Mutations at the interface of a nanobody designed against a DUF4183 domain-containing protein

Target, a DUF4183 domain-containing protein from Pseudomonadota (possibly one domain of it): MPQYFPPQPGGNTTTLDITAAAVIKNSPGRVYVVSVLSLGTAVGAIFDSASTSGNTVANQIGVIPEAVGTYYFYGIPTATGIVVTPPTTSTISVSWS

Starting nanobody (VHH, 124 residues): EVQLLESGGGEVQPGGSLRLSCAASGFTFSDYAMSWYRQAPGKQREWVSIIFVKGNTQYAESVKGRFTISRDNAKNTLYLQMSSLRAEDTAVYYCARNKSKETAPLYFEDRYYWGQGTLVTVKP

This is the structural model for those sequences.
């Protein structure tokens, strides 16, 4: 992924134990890694957004698979913010800047 | 009414290739992200790939590098090109569209419109 700028040292933040739709960041940022900690029953989502309301497929930038695992997004940039919706009945963590 | 009709499934040897198609109707196809799911016998349905409204794509790790999702908005058709097929790829493959453009509280029965599926069998 040579076109992605690596995170600056000490610049990444991990938000733990996300169990519902959440605003991770309310200004432009980047998404690096999502860890799915428990099996979900349907996929979750990542949106370029600053609000948990009003998100649609038009501003969706990623899928969070429902299986336990680590999923890489390689610093996908956002113009507005970062919102995540965990897989249904799942807990996730997100690495972002 | 939303309709999704998969085709292109069949029997194939390991290492072979297949192309699945999904003919969509009853909605403005280009306004929606479209996905492929699969279900092996006795297992839960699992996500395979998505193509977003802007055309970017994402894949499950188990198929990355072997499968390619694409769409033709003029033909209202979603595709899945499968190559280097393995026995574990044997499944019924489903085309899917999210029922809503919005993130609503999730109910399983209300999440997606599904096609009827097309069977892919990779011989042992």

The site centres on the target's Ile61–Gly62–Val63 strand and the loop preceding it. From the binder's CDR2, Phe52 lies across target residues Gln60 to Val63, and Gln58 hydrogen-bonds to the Val63 backbone. From CDR3, Lys101 and Thr103 pair through their backbones with target Val57 and Asn55, respectively. Numbering is sequential along each chain, not by an antibody scheme.

All structures and binding effects are computed with a model, not measured. Each candidate adds mutations to the parent, the best binder so far.

Candidate 1 is Lys101Trp + Tyr112Ile, both in CDR3. Besides its backbone bond, Lys101 rests against target Thr56 and Val57, while Tyr112 grazes target Val43. Predicted affinity falls sharply. The model cannot place this variant confidently; a bulky indole may crowd the target loop, but either mutation could be responsible.

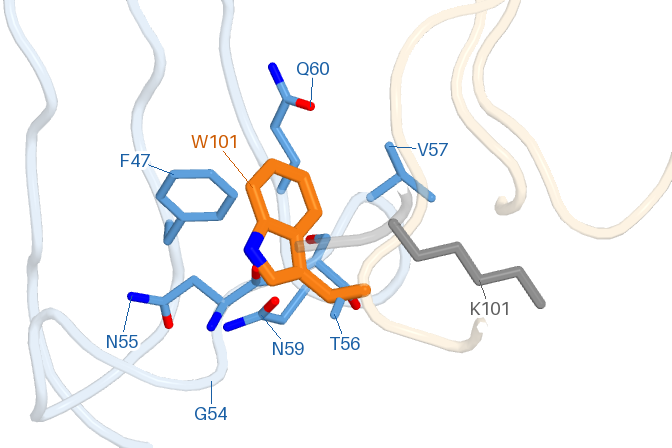
Lys101Trp on the parent's pose near target Asn55, Thr56 and Val57, with the old side chain gray, the new one orange and target residues blue. These views use one predicted model apiece and draw its polar contacts as dashes; the text goes by what most predictions agree on, which may be fewer bonds.

Candidate 2 is Gln58Leu + Tyr112Leu. Gln58 bonds to the target strand and contacts its Val63 and nearby Phe73, whereas Tyr112 is peripheral. The modelled interface deteriorates severely, leaving no reliable pose. Leucine has no amide to bond with the target backbone, a plausible cause that this pair does not isolate.

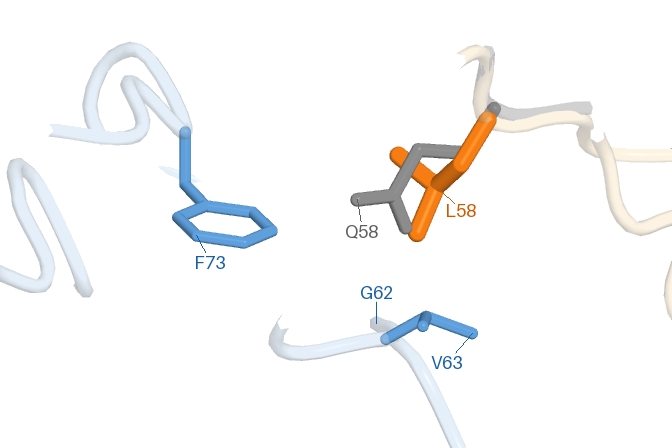
Gln58Leu on the parent's pose, beside target Gly62, Val63 and Phe73.

Candidate 3, Asn56Asp + Ser100Ile, alters a CDR2 residue that brushes target Ile61 and a CDR3 residue that brushes target Val57. It scores far below the parent, and its placement is uncertain. Such faint contacts do not explain the loss, although a new charge near Ile61 or added bulk near Val57 could contribute.

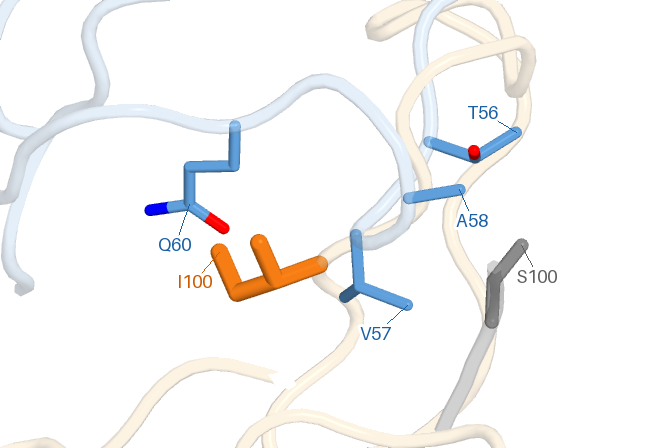
Ser100Ile on the parent's pose, near target Thr56, Val57, Ala58 and Gln60.

Candidate 4, Gln58Ile + Lys101Asn, replaces the residues bonded to the backbones of target Val63 and Val57. The predicted loss is large, with no dependable docking. Asparagine retains the backbone groups that Lys101 uses, whereas isoleucine cannot form a side-chain hydrogen bond, making Gln58Ile the likelier cause.

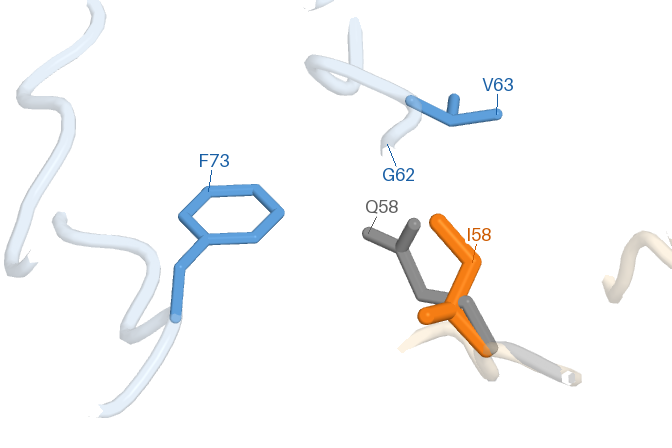
Gln58Ile on the parent's pose, with target Gly62, Val63 and Phe73.

Candidate 5 is Phe108Arg, at a CDR3 position that only skims target Thr41 and Thr88. Predicted affinity rises, and this becomes the parent. Arg108 just reaches target Ala42, but the pose shifts: binder Lys54 gains a salt bridge to target Asp48 and contact with Asn59, binder Val53 meets target Ala58, and framework Trp47 leaves target Val63. The benefit probably comes from this reseating of CDR2 more than from the arginine's own contact.

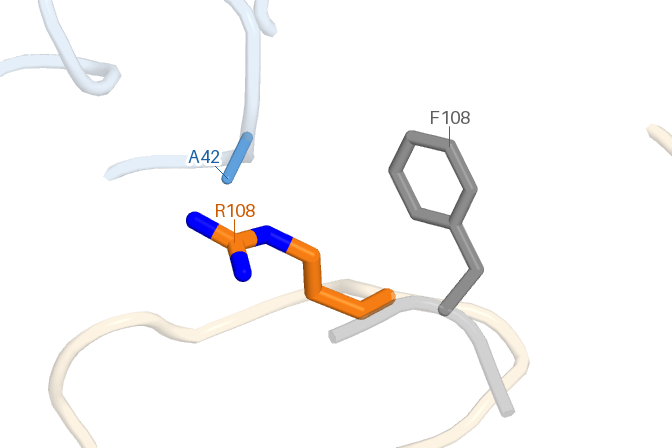
Phe108Arg beside target Ala42, with the earlier binder laid onto the new pose.

Candidate 6, Phe52Asn, puts a small amide in place of the ring spanning target Gln60 to Val63. The modelled interaction gets much weaker, and no convincing complex emerges. Target Gly62 has no side chain, so it probably offers a flat patch that a ring covers well and asparagine cannot.

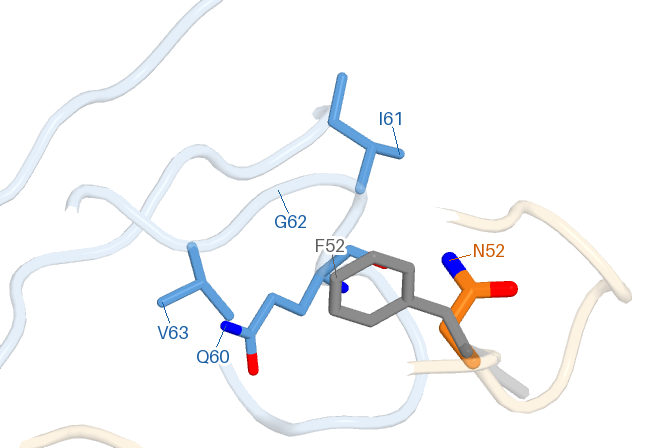
Phe52Asn on the parent's pose, over target Gln60, Ile61, Gly62 and Val63.

Candidate 7, Phe52Ser, exchanges the same strand-covering ring for a short hydroxyl side chain. Predicted affinity falls steeply, again without a trustworthy pose. Both small polar replacements point to a need for broad hydrophobic coverage here.

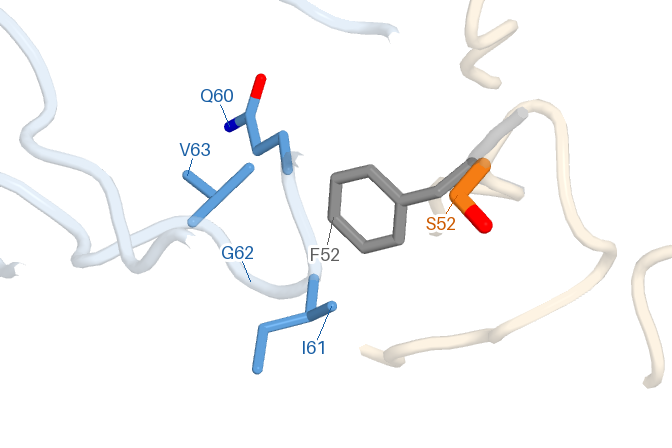
Phe52Ser on the parent's pose, over target residues Gln60 to Val63.

Candidate 8 is Pro105Asp, at a CDR3 position with no consistent target contact. The modelled interface improves, and the mutation is carried forward. Asp105 now lies against target Val43, which binder Leu106 gives up. A carboxylate is no natural partner for valine, so the gain may instead reflect freeing the loop from proline's constraint.

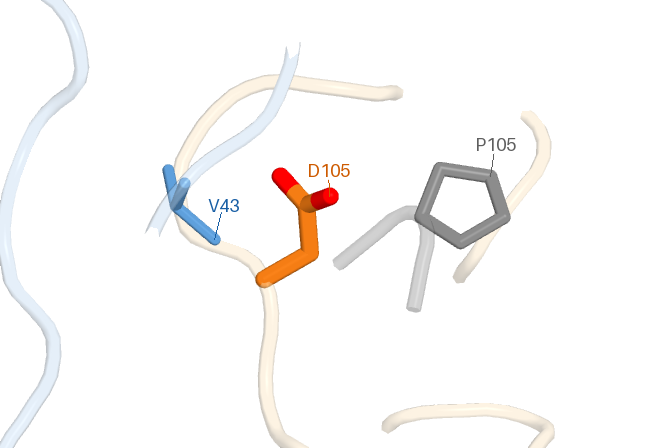
Pro105Asp next to target Val43, with the earlier binder laid onto the new pose.

Candidate 9, Tyr107Ala, removes a CDR3 ring that lightly touches target Val43, Pro65 and Glu66. It scores about level with the parent, which stays. Alanine keeps only a faint contact with Glu66, suggesting that the ring contributes little in this background.

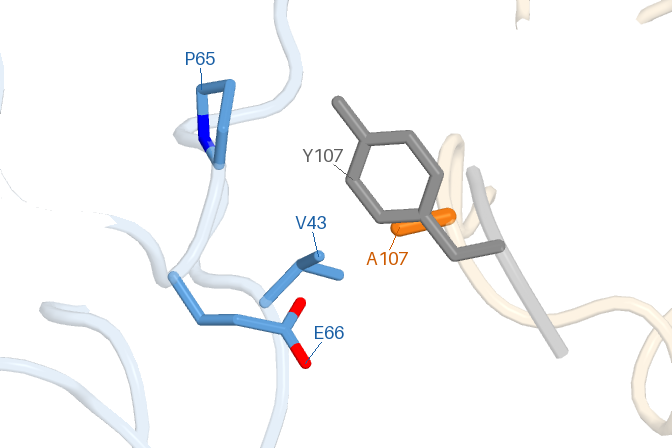
Tyr107Ala near target Val43, Pro65 and Glu66.

Candidate 10 is Lys54His. This CDR2 lysine forms the salt bridge with target Asp48 and lies along Asn59 and Ile61. A large predicted loss follows. Histidine keeps only the Ile61 contact, presumably because it is shorter and mostly uncharged, and so a poor partner for the carboxylate.

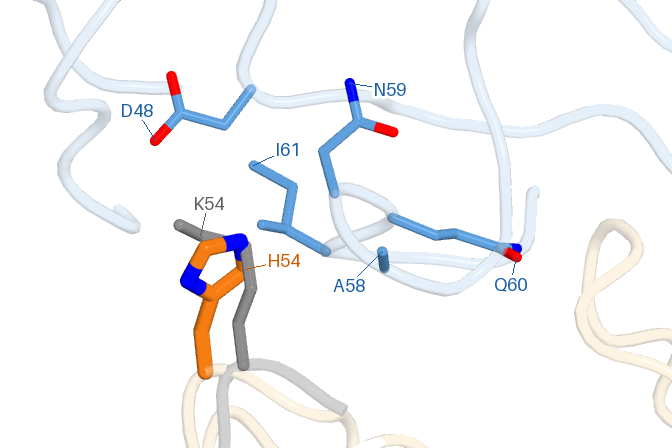
Lys54His among target Asp48, Asn59 and Ile61.

Candidate 11 is Ala104Val + Tyr112Leu, both in CDR3. Ala104 makes a backbone hydrogen bond to target Gln60, and Tyr112 now has no steady partner. The pair scores above the parent and replaces it. Val104 packs against Gln60, while Leu112 stays off the interface. Binder Glu102 loses a backbone bond to target Val57, and binder Thr103 and Asp105 lose contact with target Phe47 and Val43, respectively. Valine's added surface may outweigh these losses, but neither mutation is tested alone.

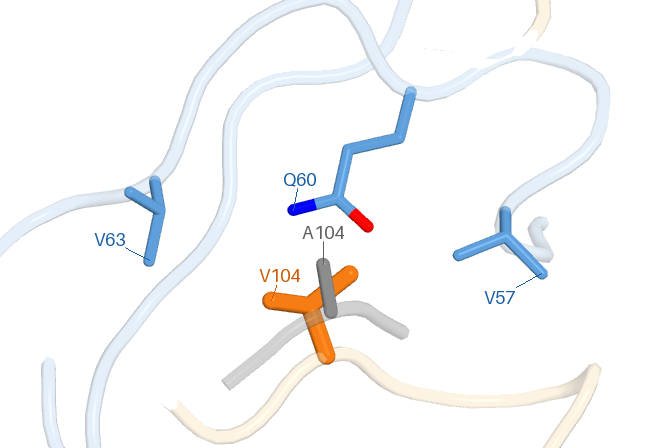
Ala104Val with target Val57, Gln60 and Val63.

Candidate 12, Asn56Tyr, enlarges a CDR2 residue that now rests on target Ile61. Predicted affinity is essentially unchanged, and the parent is kept. Tyrosine also reaches target Ile76 and Pro77 and bonds to the Pro77 backbone, and binder Val104 meets target Val63. Binder Lys54 loses its contact with Ile61, however, which may offset the additions.

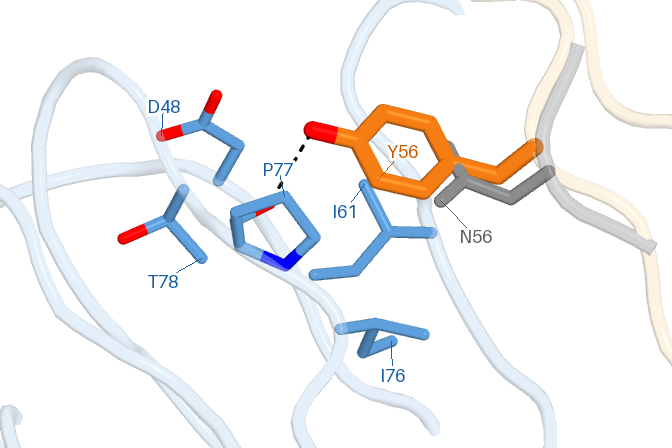
Asn56Tyr beside target Ile61, Ile76 and Pro77.

Candidate 13, Ser100Thr, adds a methyl group to a residue at the fringe of target Val57. There is no clear predicted gain or loss, so it is not retained. Thr100 has no persistent contact, consistent with a peripheral role. Nearby, binder Thr103 regains target Phe47, and binder Val104 bonds to target Gln60 and touches Val63, without evident benefit.

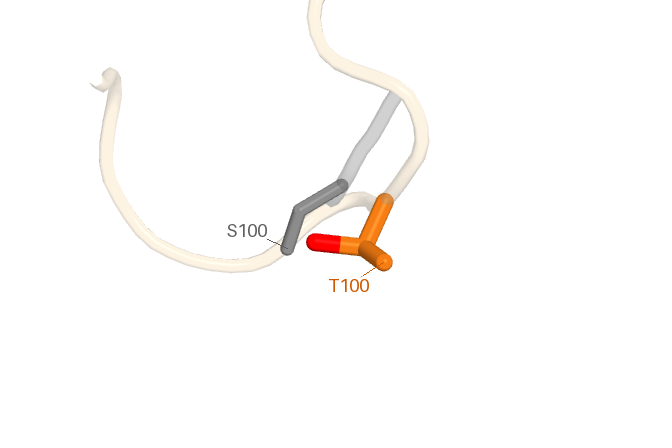
Ser100Thr, with no target residue close enough to be drawn.

Candidate 14 is Gln58Phe + Lys101Gln. Gln58 bonds to target Val63 and touches Phe73, and Lys101 pairs with the target Val57 backbone. The modelled interface deteriorates greatly. Gln101 preserves that pairing, whereas Phe58 contacts target Gly62, Phe73 and Ile76 without the Val63 bond. Framework Lys64 also loses target Tyr74, though binder Val104 gains contacts. The missing hydrogen bond seems the likeliest cause.

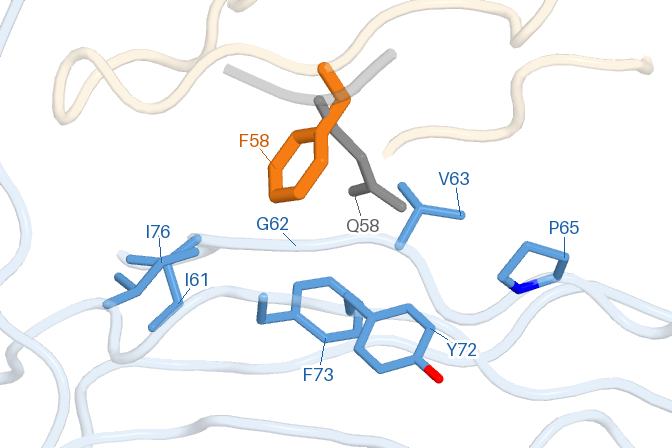
Gln58Phe among target Gly62, Val63, Phe73 and Ile76.

Candidate 15, Leu106Pro, changes a CDR3 residue that sits against target Val63. The modelled interaction gets weaker. Proline still touches Val63, and binder Lys101 and Thr103 even gain contacts, so lost contacts do not account for the result. Proline's rigid backbone may strain the loop.

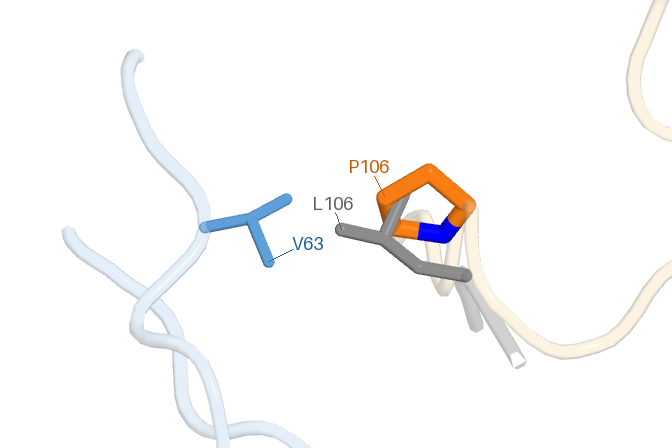
Leu106Pro against target Val63.

Candidate 16 is Lys101Gln alone, at the residue paired with the target Val57 backbone. It scores about the same as the parent, which remains. Glutamine keeps the bond and packs against Val57, while binder Glu102 and Val104 add backbone bonds to the target. The lysine's charge thus appears dispensable, which implicates Gln58Phe in the loss seen with candidate 14.

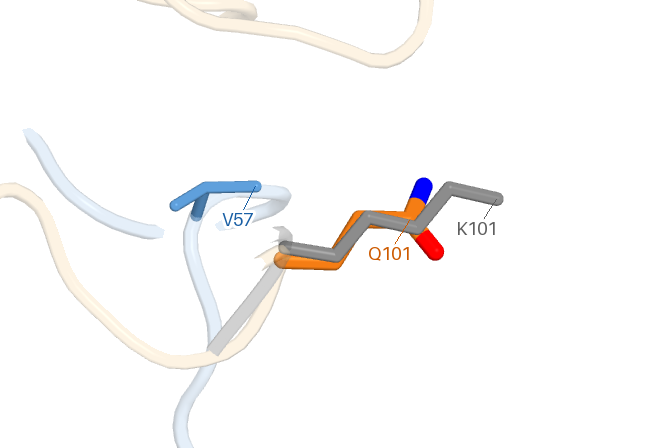
Lys101Gln beside target Val57.

Candidate 17, Gln58Phe + Val104His, replaces the glutamine bonded to target Val63 and the valine resting on target Gln60. Predicted affinity falls a long way, and the model settles on no confident arrangement. Gln58Phe may suffice to explain this, so the histidine's effect is unknown.

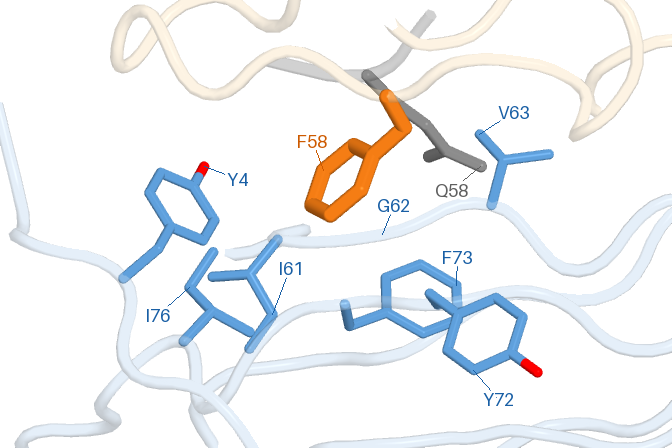
Gln58Phe on the parent's pose, near target Gly62, Val63, Phe73 and Ile76.

Candidate 18 is Phe52Tyr + Lys54Arg, altering the ring on the target strand and the lysine paired with target Asp48. The result is a predicted loss. Tyr52 trades packing against target Val63 for a bond to its backbone. Arg54 keeps the salt bridge and bonds to the target Ala58 backbone but leaves Ile61, whose backbone now bonds to binder Asn56. The new polar contacts may not repay the lost hydrophobic packing, though the two mutations cannot be separated.

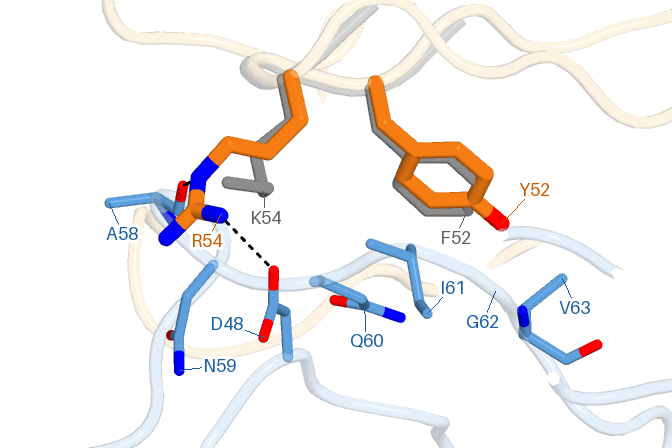
Phe52Tyr + Lys54Arg with target Asp48 and residues Ala58 to Val63.

The best design overall is candidate 11, which carries Ala104Val + Pro105Asp + Phe108Arg + Tyr112Leu, scores far above the start and has a confidently predicted interface: EVQLLESGGGEVQPGGSLRLSCAASGFTFSDYAMSWYRQAPGKQREWVSIIFVKGNTQYAESVKGRFTISRDNAKNTLYLQMSSLRAEDTAVYYCARNKSKETVDLYREDRLYWGQGTLVTVKP

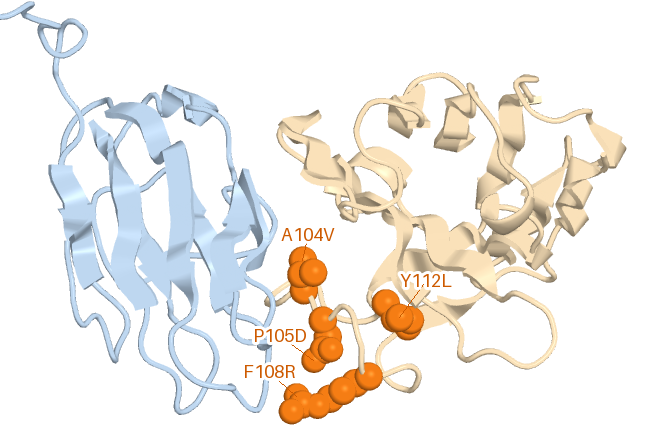
The whole final complex, with the target pale blue, the binder pale orange and side chains that differ from the start as orange spheres.

The predictions favor a binder that holds the target's Ile61–Val63 strand with three CDR2 residues. Position 52 suits a phenylalanine lying across the strand, position 54 a lysine that pairs with target Asp48 while touching Ile61, and position 58 a glutamine bonded to the target Val63 backbone. Gln58 is never mutated alone, but every candidate with a hydrophobic replacement shows a large predicted loss. Around this core, binder Val53 covers target Val57 and Ala58, binder Asn56 meets target Ile61, and framework Lys64 meets target Tyr74.

In CDR3, position 101 bonds through its backbone to target Val57 and accepts lysine or glutamine. The favored loop has Val104 against target Gln60, aspartate at 105, Leu106 against target Val63, and Arg108, which in the best design bonds to the target Thr41 backbone and contacts Ala42. The predictions argue against small polar residues at 52, histidine at 54, hydrophobic residues at 58 and proline at 105 or 106, and they do not reward extra contacts that come at the expense of packing on the target strand.